The target is a GDSL esterase/lipase At5g03980-like protein from Solanaceae, possibly a single domain of it: NKVLQKAIVFMVQSGFNDYKYSLLHTESISEVSKLVPDVVETIKSSIEQLIKDAEAKHFVVSGIIPIGCLPGFRTMFPDNSRKIQCHKGLNFFATLHNDHLWQALEELRLMFPEVEIIYADYFKAFMTILRNHAFLGFKTK

The starting design is a 64-residue minibinder: QSLRELILELHYYLLIAEIKLILAEDKGDKEEKKRLKESIEESVENRIDDFSKKSGYSVIIINF

Co-folded model of the target and the binder:
């Protein structure tokens, strides 16, 4: 089946909603961190299936954004630091997920050398946008 | 302009749209939130159509 040979498959922030749900229920970053290997394995397996079953050749796979910078997440996990910026524990968690994801994508690249897999570093891009305040301009309308 | 360059331009546009959608959840006015989301989604559909016209490739978006 060659349904996806001429397609670009975007895997946009896969796992983000699962983590959001788990954080709301456990209120524990350490407990949600235990989900990372399973969440990443699910993403990897889904990509593998699209390659094998639909002959997809082009993927853009995004990491998750720095959730510690989102207002709702910051208020759920108060930070007693005098530096009132992004929540460091939540952002470290996001990098943990992104590091696992990056490794899984490298494994897929080795398994399927003819398939193009682009890692979209949404964490870095989001931080760049926040530093430049361009995103706030979209919200003040 | 190469296929890879077109893909990278599209992904950046999709990143911005995703950020806007996430932050739109903080809107207090339900009708304003709905209008904003619909506008963002329409803009994304138009951008994807432009990409497909230029590249000859379709776009599939998966979010789990």
């Amino acid at each position: 089946n060659k349904v996806l040979q001429k397609a670009i498959v975007f895997m946009v922030q896969s796992g983000f909603n699962d983590y959001k749900y788990s954080l709301l229920h456990t209120e524990s970053i350490s407990e949600v961190s235990k989900l990372v290997p399973d969440v990443v394995e699910t993403i990897k397996s889904s990509i593998e299936q699209l390659i094998k079953d639909a002959e997809a050749k082009h993927f853009v796979v995004s990491g998750i954004i720095p959730i510690g910078c989102l207002p709702g997440f910051r208020t759920m996990f108060p930070d007693n630091s005098r530096k009132i910026q992004c929540h460091k524990g939540l952002n470290f968690f996001a990098t943990l997920h992104n590091d696992h994801l990056w490794q899984a994508l490298e494994e897929l690249r080795l398994m399927f050398p003819e398939v193009e897999i682009i890692y979209a570093d949404y964490f870095k891009a989001f931080m760049t946008i926040l530093r430049n305040h361009a995103f706030l301009g979209f919200k003040t309308k | 302009q190469s296929l890879r360059e077109l893909i990278l331009e599209l992904h950046y546009y999709l990143l911005i749209a995703e950020i806007k959608l996430i932050l739109a959840e903080d809107k207090g006015d339900k009708e304003e939130k709905k209008r904003l989301k619909e506008s963002i989604e329409e803009s994304v559909e138009n951008r994807i159509d432009d990409f497909s016209k230029k590249s000859g490739y379709s776009v599939i978006i998966i979010n789990f």

The site combines a target strand, running through Ile8, Val9, Phe10, Met11 and Val12, with a helical surface that includes Tyr122, Ala125 and Phe126. The binder lays its own strand alongside the target's, with backbone hydrogen bonds from Ser58, Ile60 and Ile62. Its first helix covers target Phe10 and reaches across to the helical surface.

All structures and binding effects described here come from prediction, and none from measurement. Each design makes one edit to the current lead, which at first is the starting design.

## Design 1: Binder position 61

With p.Ile61Val, predicted affinity stays about the same. Either side chain only grazes target Phe10 and Val12, so the lost methyl group probably contributes little. A salt bridge appears between binder Glu25 and target Lys20 without evident benefit, and the edit is not kept.

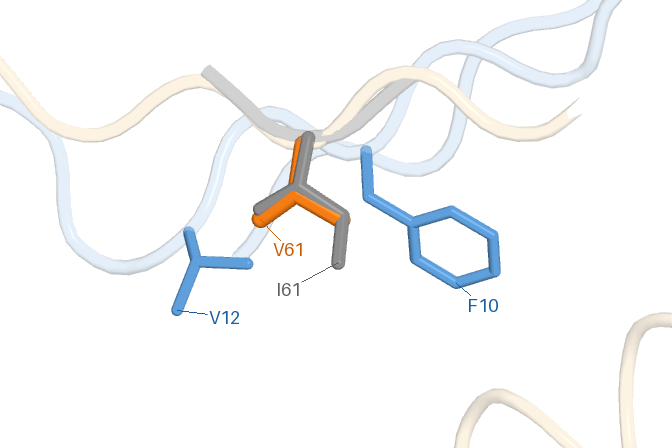
The p.Ile61Val edit, with the old side chain in gray, the new one in orange, and target Phe10 and Val12 in blue. Each close-up shows one of several predicted models, with close polar atoms joined by dashes; the discussion ignores those that don't recur across predictions.

## Design 2: Binder position 62

The edit p.Ile62Leu leaves the modelled interaction essentially unchanged. Like isoleucine, leucine rests against target Val9 and Met11 and forms backbone hydrogen bonds with target Phe10 and Val12. Where the side chain branches seems unimportant here, and Ile62 stays.

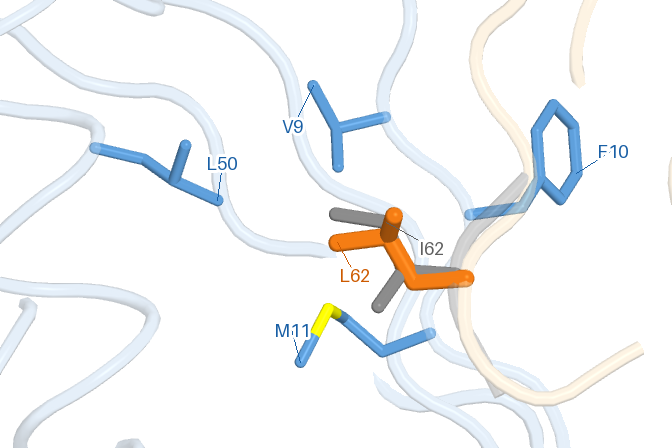
The p.Ile62Leu edit beside target Val9, Phe10, Met11 and Leu50.

## Design 3: Binder position 26

Predicted affinity holds steady after p.Asp26Glu, in the first helix. Aspartate only brushes target Pro71, whereas the longer glutamate reaches a hydrogen bond with the backbone of target Gly72. That bond may do little more than replace one to water. The current lead keeps Asp26.

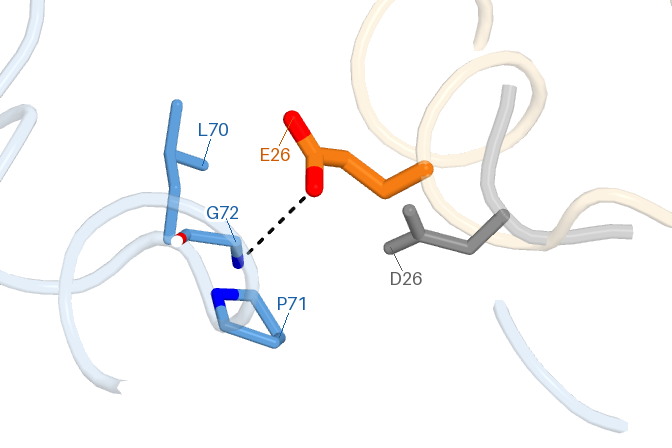
The p.Asp26Glu edit near target Leu70, Pro71 and Gly72.

## Design 4: Binder position 62

An aromatic replacement, p.Ile62Tyr, makes no appreciable difference to predicted affinity. Tyrosine retains the contacts of isoleucine and extends to target Leu50, while binder Ile61 settles against target Phe10. However, binder Ile60 loses target Val9 and binder Phe64 loses target Ile43, so gains and losses may cancel. The edit is set aside.

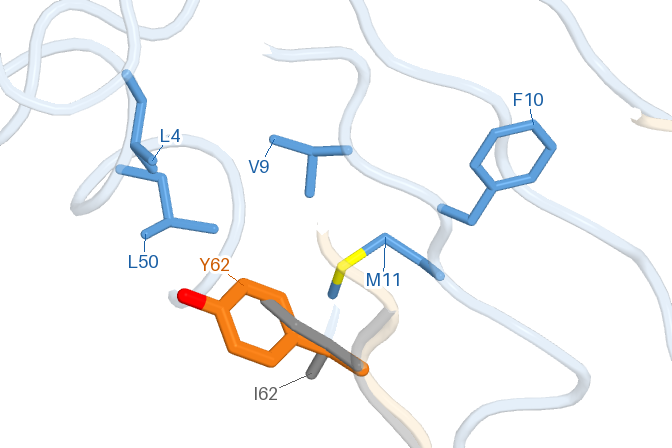
The p.Ile62Tyr edit among target Leu4, Val9, Phe10, Met11 and Leu50.

## Design 5: Binder position 60

The modelled interaction is about as strong with p.Ile60Tyr as without it. The ring stays against target Leu4 and trades target Val9 for Ala7. Strand pairing at this position survives, although binder Ser58 loses a hydrogen bond to the backbone of target Lys6. Ile60 remains.

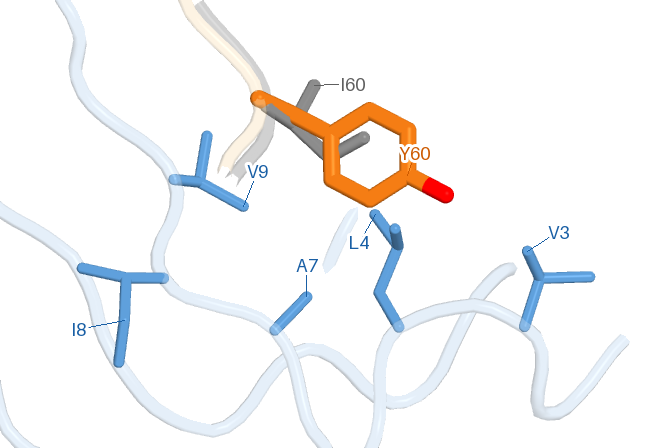
The p.Ile60Tyr edit with target Val3, Leu4, Ala7, Ile8 and Val9.

## Design 6: Binder position 60

With a larger ring, p.Ile60Trp, predicted affinity again stays level. Tryptophan keeps contact with target Leu4 but gives up target Val9. The backbone hydrogen bonds to target Ile8 and Phe10 persist, suggesting that they matter more than side-chain shape. The edit is not carried forward.

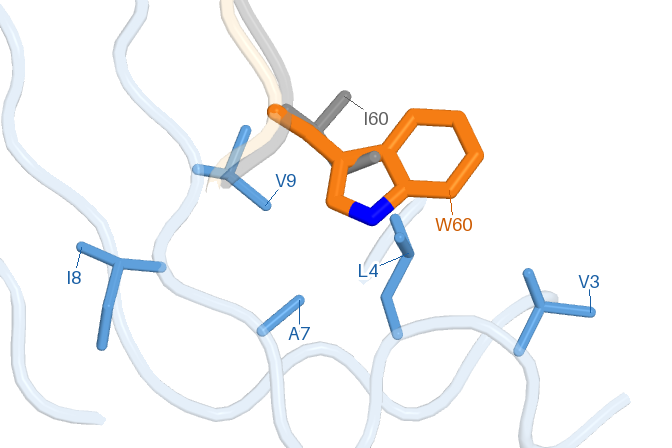
The p.Ile60Trp edit alongside target Val3, Leu4, Ala7, Ile8 and Val9.

## Design 7: Binder position 11

With p.His11Ala, in the first helix, the modelled interaction gets stronger. Histidine lies against target Ala120 and Tyr122. Alanine gives up that packing, and its backbone forms a hydrogen bond with target Tyr122. Binder Glu18 also gains close contact with target Gln13.

One plausible reading is that the polar, rigid imidazole ring suits this largely hydrophobic patch poorly, and that removing it lets the tyrosine reach the helix backbone. This design becomes the current lead.

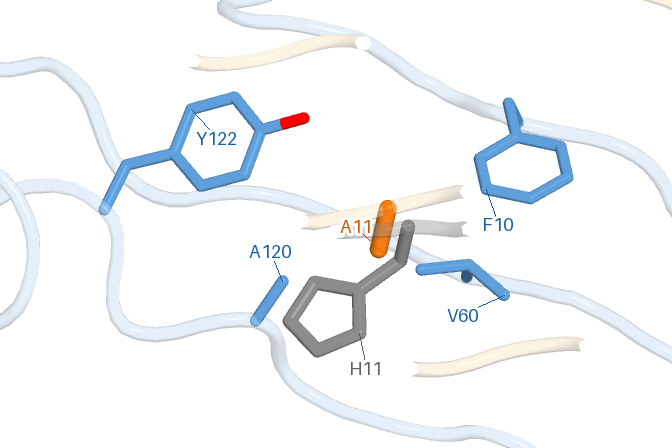
The p.His11Ala edit facing target Phe10, Val60, Ala120 and Tyr122.

## Design 8: Binder position 60

Against the current lead, now carrying Ala11, p.Ile60Val leaves predicted affinity about where it is. The shorter side chain loses target Val9, but the backbone still pairs with target Ile8 and Phe10. This position appears to tolerate smaller as well as larger residues, and it keeps isoleucine.

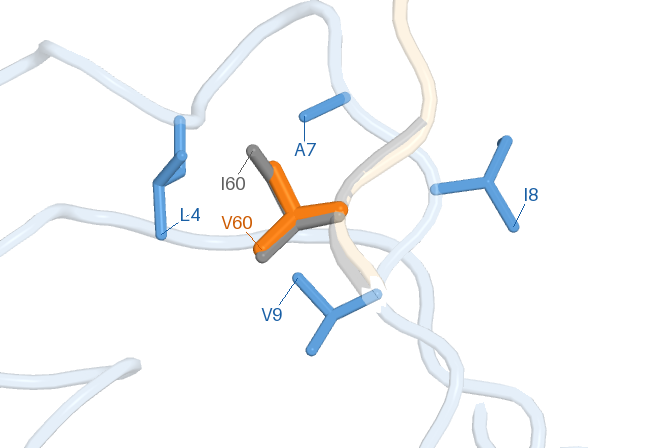
The p.Ile60Val edit next to target Leu4, Ala7, Ile8 and Val9.

## Design 9: Binder position 1

At the amino terminus, p.Gln1Met has no clear effect on the modelled interaction. Neither residue makes lasting contact with the target, so the added hydrophobicity has no obvious partner. Binder Glu18 loses its packing against target Gln13. The edit is dropped.

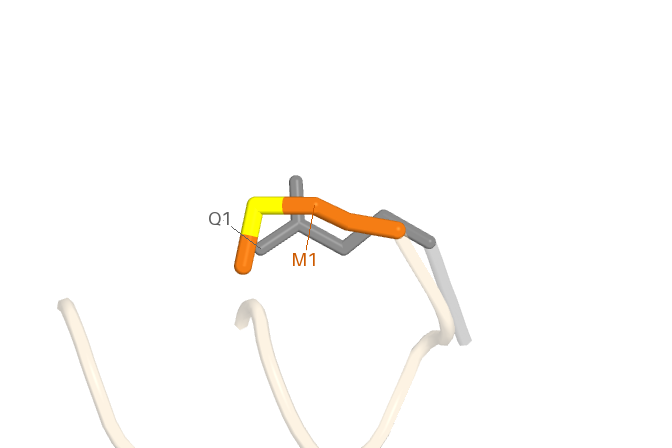
The p.Gln1Met edit, with no target residue close enough to be drawn.

## Design 10: Binder position 62

Predicted affinity is much the same after p.Ile62Met. Flexible methionine still covers target Val9 and Met11, which may be enough for this position. The backbone hydrogen bond to target Phe10 remains, while that to target Val12 disappears, as does the packing of binder Glu18 against target Gln13. Ile62 is retained.

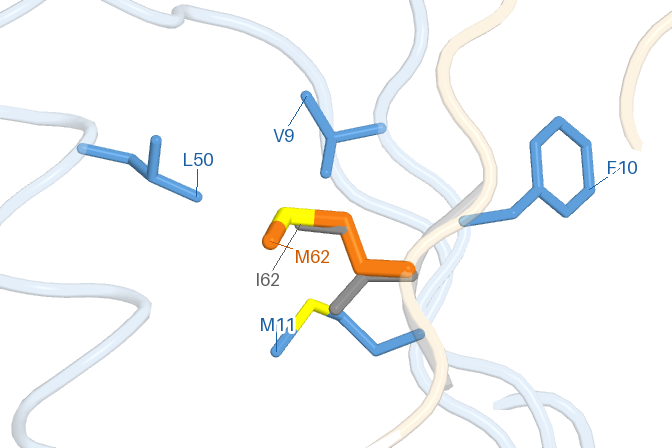
The p.Ile62Met edit with target Val9, Phe10, Met11 and Leu50.

## Design 11: Binder position 59

The strand edit p.Val59Met brings no net change in the modelled interaction. Valine touches target Phe10, and methionine reaches target Ile8 as well.

Elsewhere, binder Leu8, Ala11 and Tyr12 gain contact with target Ile118, Phe10 and Ala120, respectively, while binder Leu10, Glu18 and Ser58 lose contacts with target Phe10, Gln13 and Lys6. The longer side chain seems simply to redistribute the packing, and it is not adopted.

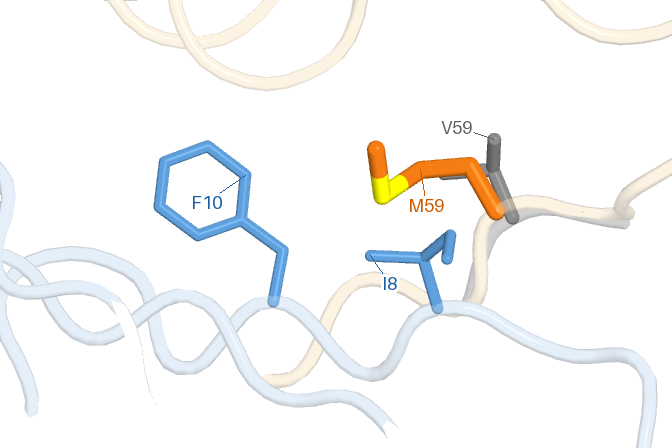
The p.Val59Met edit beside target Ile8 and Phe10.

## Design 12: Binder position 63

Just beyond the strand, p.Asn63Thr is about neutral for predicted affinity. Both small polar residues merely skim target Val12, which fits a peripheral role. Binder Glu18 again loses its packing against target Gln13 at no apparent cost. Asn63 stays.

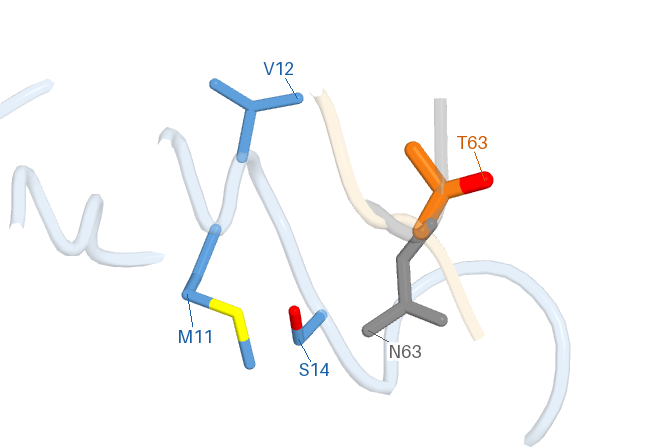
The p.Asn63Thr edit near target Met11, Val12 and Ser14.

## Design 13: Binder position 11

The modelled interaction stays comparable with p.Ala11Leu. Leucine preserves the backbone hydrogen bond to target Tyr122 and adds side-chain contact with target Phe10, Val60, Ala120 and Tyr122.

Since leucine fits, bulk alone is unlikely to explain why histidine fares worse; its polarity or ring shape is the likelier cause. The contacts do not explain why the extra packing brings no gain. The current lead keeps Ala11.

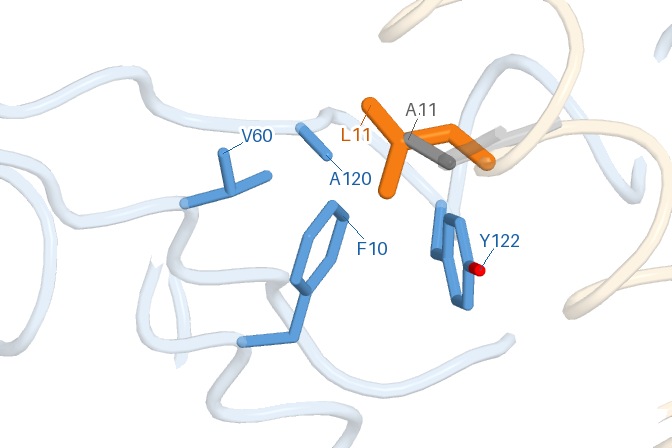
The p.Ala11Leu edit among target Phe10, Val60, Ala120 and Tyr122.

## Design 14: Binder position 8

Predicted affinity hardly moves with p.Leu8Ser. This helix leucine makes only glancing contact with target Ile118, so little seems to be sacrificed when serine makes no lasting contact at all. Packing between binder Glu18 and target Gln13 also lapses. The edit is not kept.

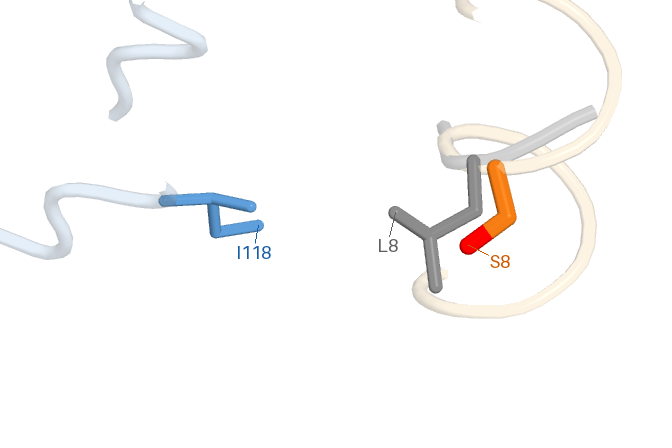
The p.Leu8Ser edit next to target Ile118.

## Design 15: Binder position 63

Adding a negative charge through p.Asn63Asp leaves the modelled interaction much as it is. The faint contact of asparagine with target Val12 goes, and aspartate finds no stable partner on the target. The current lead is unchanged.

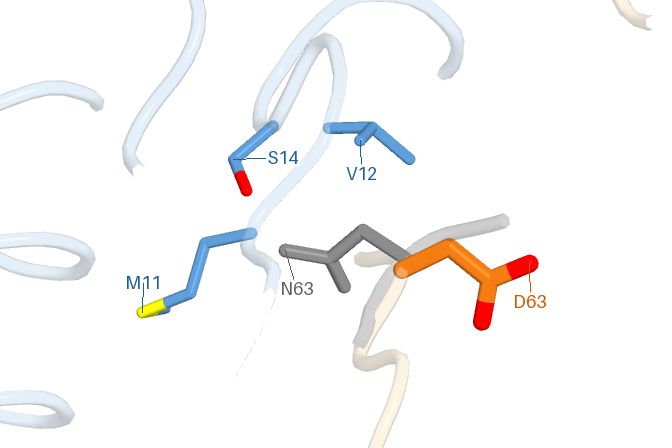
The p.Asn63Asp edit with target Met11, Val12 and Ser14.

## Design 16: Binder position 3

Predicted affinity falls with p.Leu3Ala, near the start of the first helix. Leucine only brushes target His58, alanine has no persistent contact, and binder Asn63 actually gains packing against target Val12.

These contacts do not readily explain the decline. Leucine may help hold the binder's own fold in place, but that is an inference. Leu3 is retained.

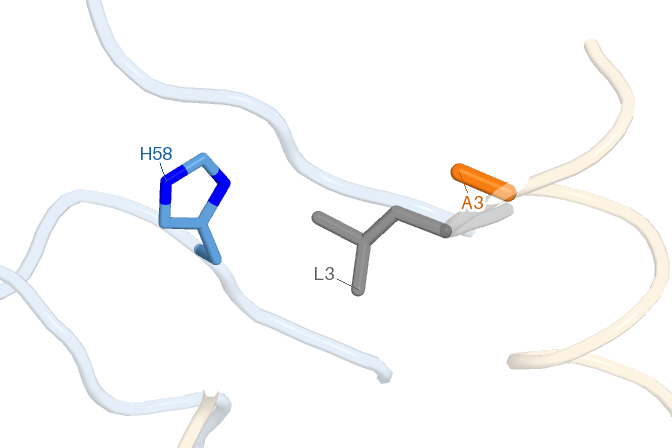
The p.Leu3Ala edit near target His58.

## Design 17: Binder position 10

With p.Leu10Tyr, the modelled interaction gets much weaker. Tyrosine touches target Phe10 as leucine does, but binder Leu14 loses that same ring, and binder Glu18 and Ile62 lose their packing against target Gln13 and Met11. New contacts from binder Ile7 to target Phe10 and from binder Leu8 to target Ile118 do not compensate.

The larger ring and its hydroxyl probably fit poorly in this nonpolar setting, disturbing both helix and strand. The current lead keeps Leu10.

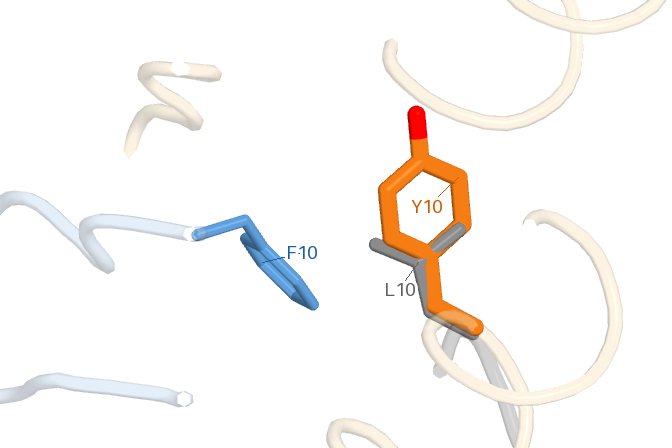
The p.Leu10Tyr edit against target Phe10.

## Design 18: Binder position 3

The edit p.Leu3Phe yields about the same predicted affinity as the current lead. Where leucine grazes target His58, phenylalanine leans on target Ile8, and binder Leu8 closes in on target Ile118. Taken with the alanine result, this suggests that position 3 needs hydrophobic bulk more than a particular target contact. Leu3 stays.

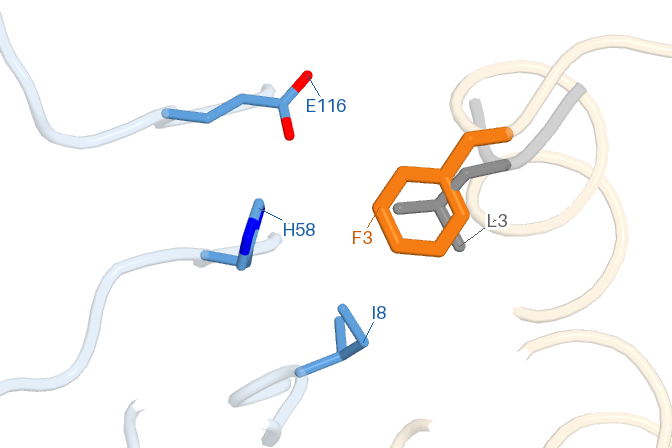
The p.Leu3Phe edit with target Ile8, His58 and Glu116.

## Design 19: Binder position 18

Predicted affinity rises with p.Glu18Val, in the first helix. Glutamate both touches target Gln13 and hydrogen-bonds to it, whereas valine keeps only the packing. Binder Ile7 also loses contact with target Ile8.

Lost contacts alone do not explain a gain. Partly burying a carboxylate may cost more than its hydrogen bond repays, and a compact nonpolar side chain would avoid that cost. The edit is carried forward.

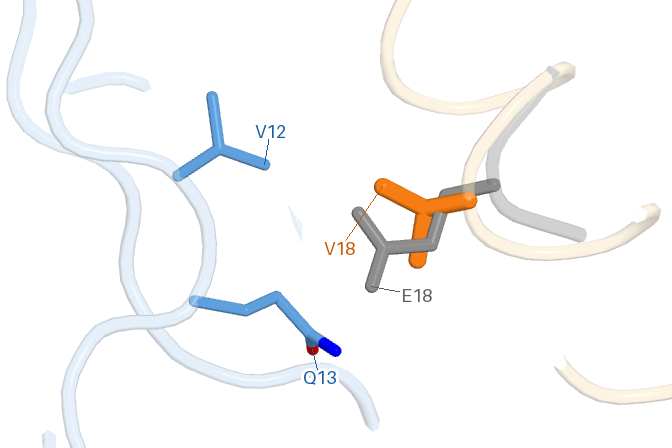
The p.Glu18Val edit beside target Val12 and Gln13.

## What the predictions favor

The best design overall combines p.His11Ala and p.Glu18Val, and its predicted affinity is higher than that of the starting design. Its interface is modelled with confidence.

Its sequence is: QSLRELILELAYYLLIAVIKLILAEDKGDKEEKKRLKESIEESVENRIDDFSKKSGYSVIIINF

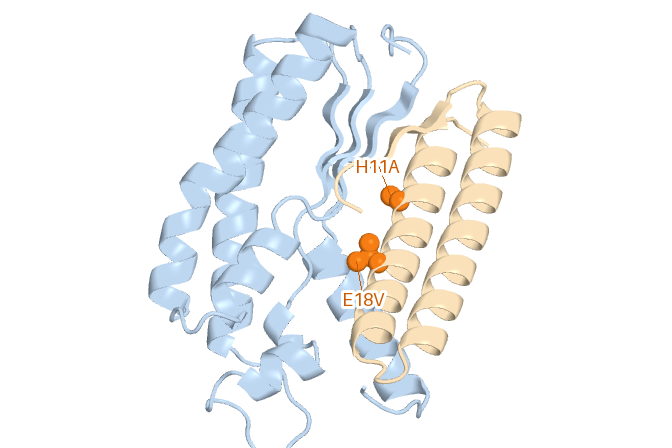
The whole final complex, with the target in pale blue, the binder in pale orange, and the side chains changed by p.His11Ala and p.Glu18Val as orange spheres.

The predictions favor a binder that pairs with the target's strand through the backbone of positions 58, 60 and 62. Positions 60 and 62 accept varied aliphatic or aromatic side chains, with no advantage from extra bulk. Hydrophobic packing surrounds this pairing: binder Leu10, Leu14 and Val59 meet target Phe10, and binder Phe51 and Tyr57 cover target Ile8.

Along the first helix, binder Tyr12, Leu15 and Ile19 cover the target surface formed by Tyr122, Ala125, Phe126 and Ile129. Binder Ile22 reaches target Phe16 and Leu70, and binder Arg4 forms a salt bridge with target Glu116. No edit tests these binder residues, so their importance is inferred from the structure.

The clearest predicted preferences in the binder are for alanine or leucine at position 11, nonpolar valine at 18, leucine at 10, and a sizeable hydrophobic residue at 3. The predictions argue against histidine at 11, glutamate at 18, alanine at 3 and especially tyrosine at 10, where the fit around target Phe10 appears easy to upset.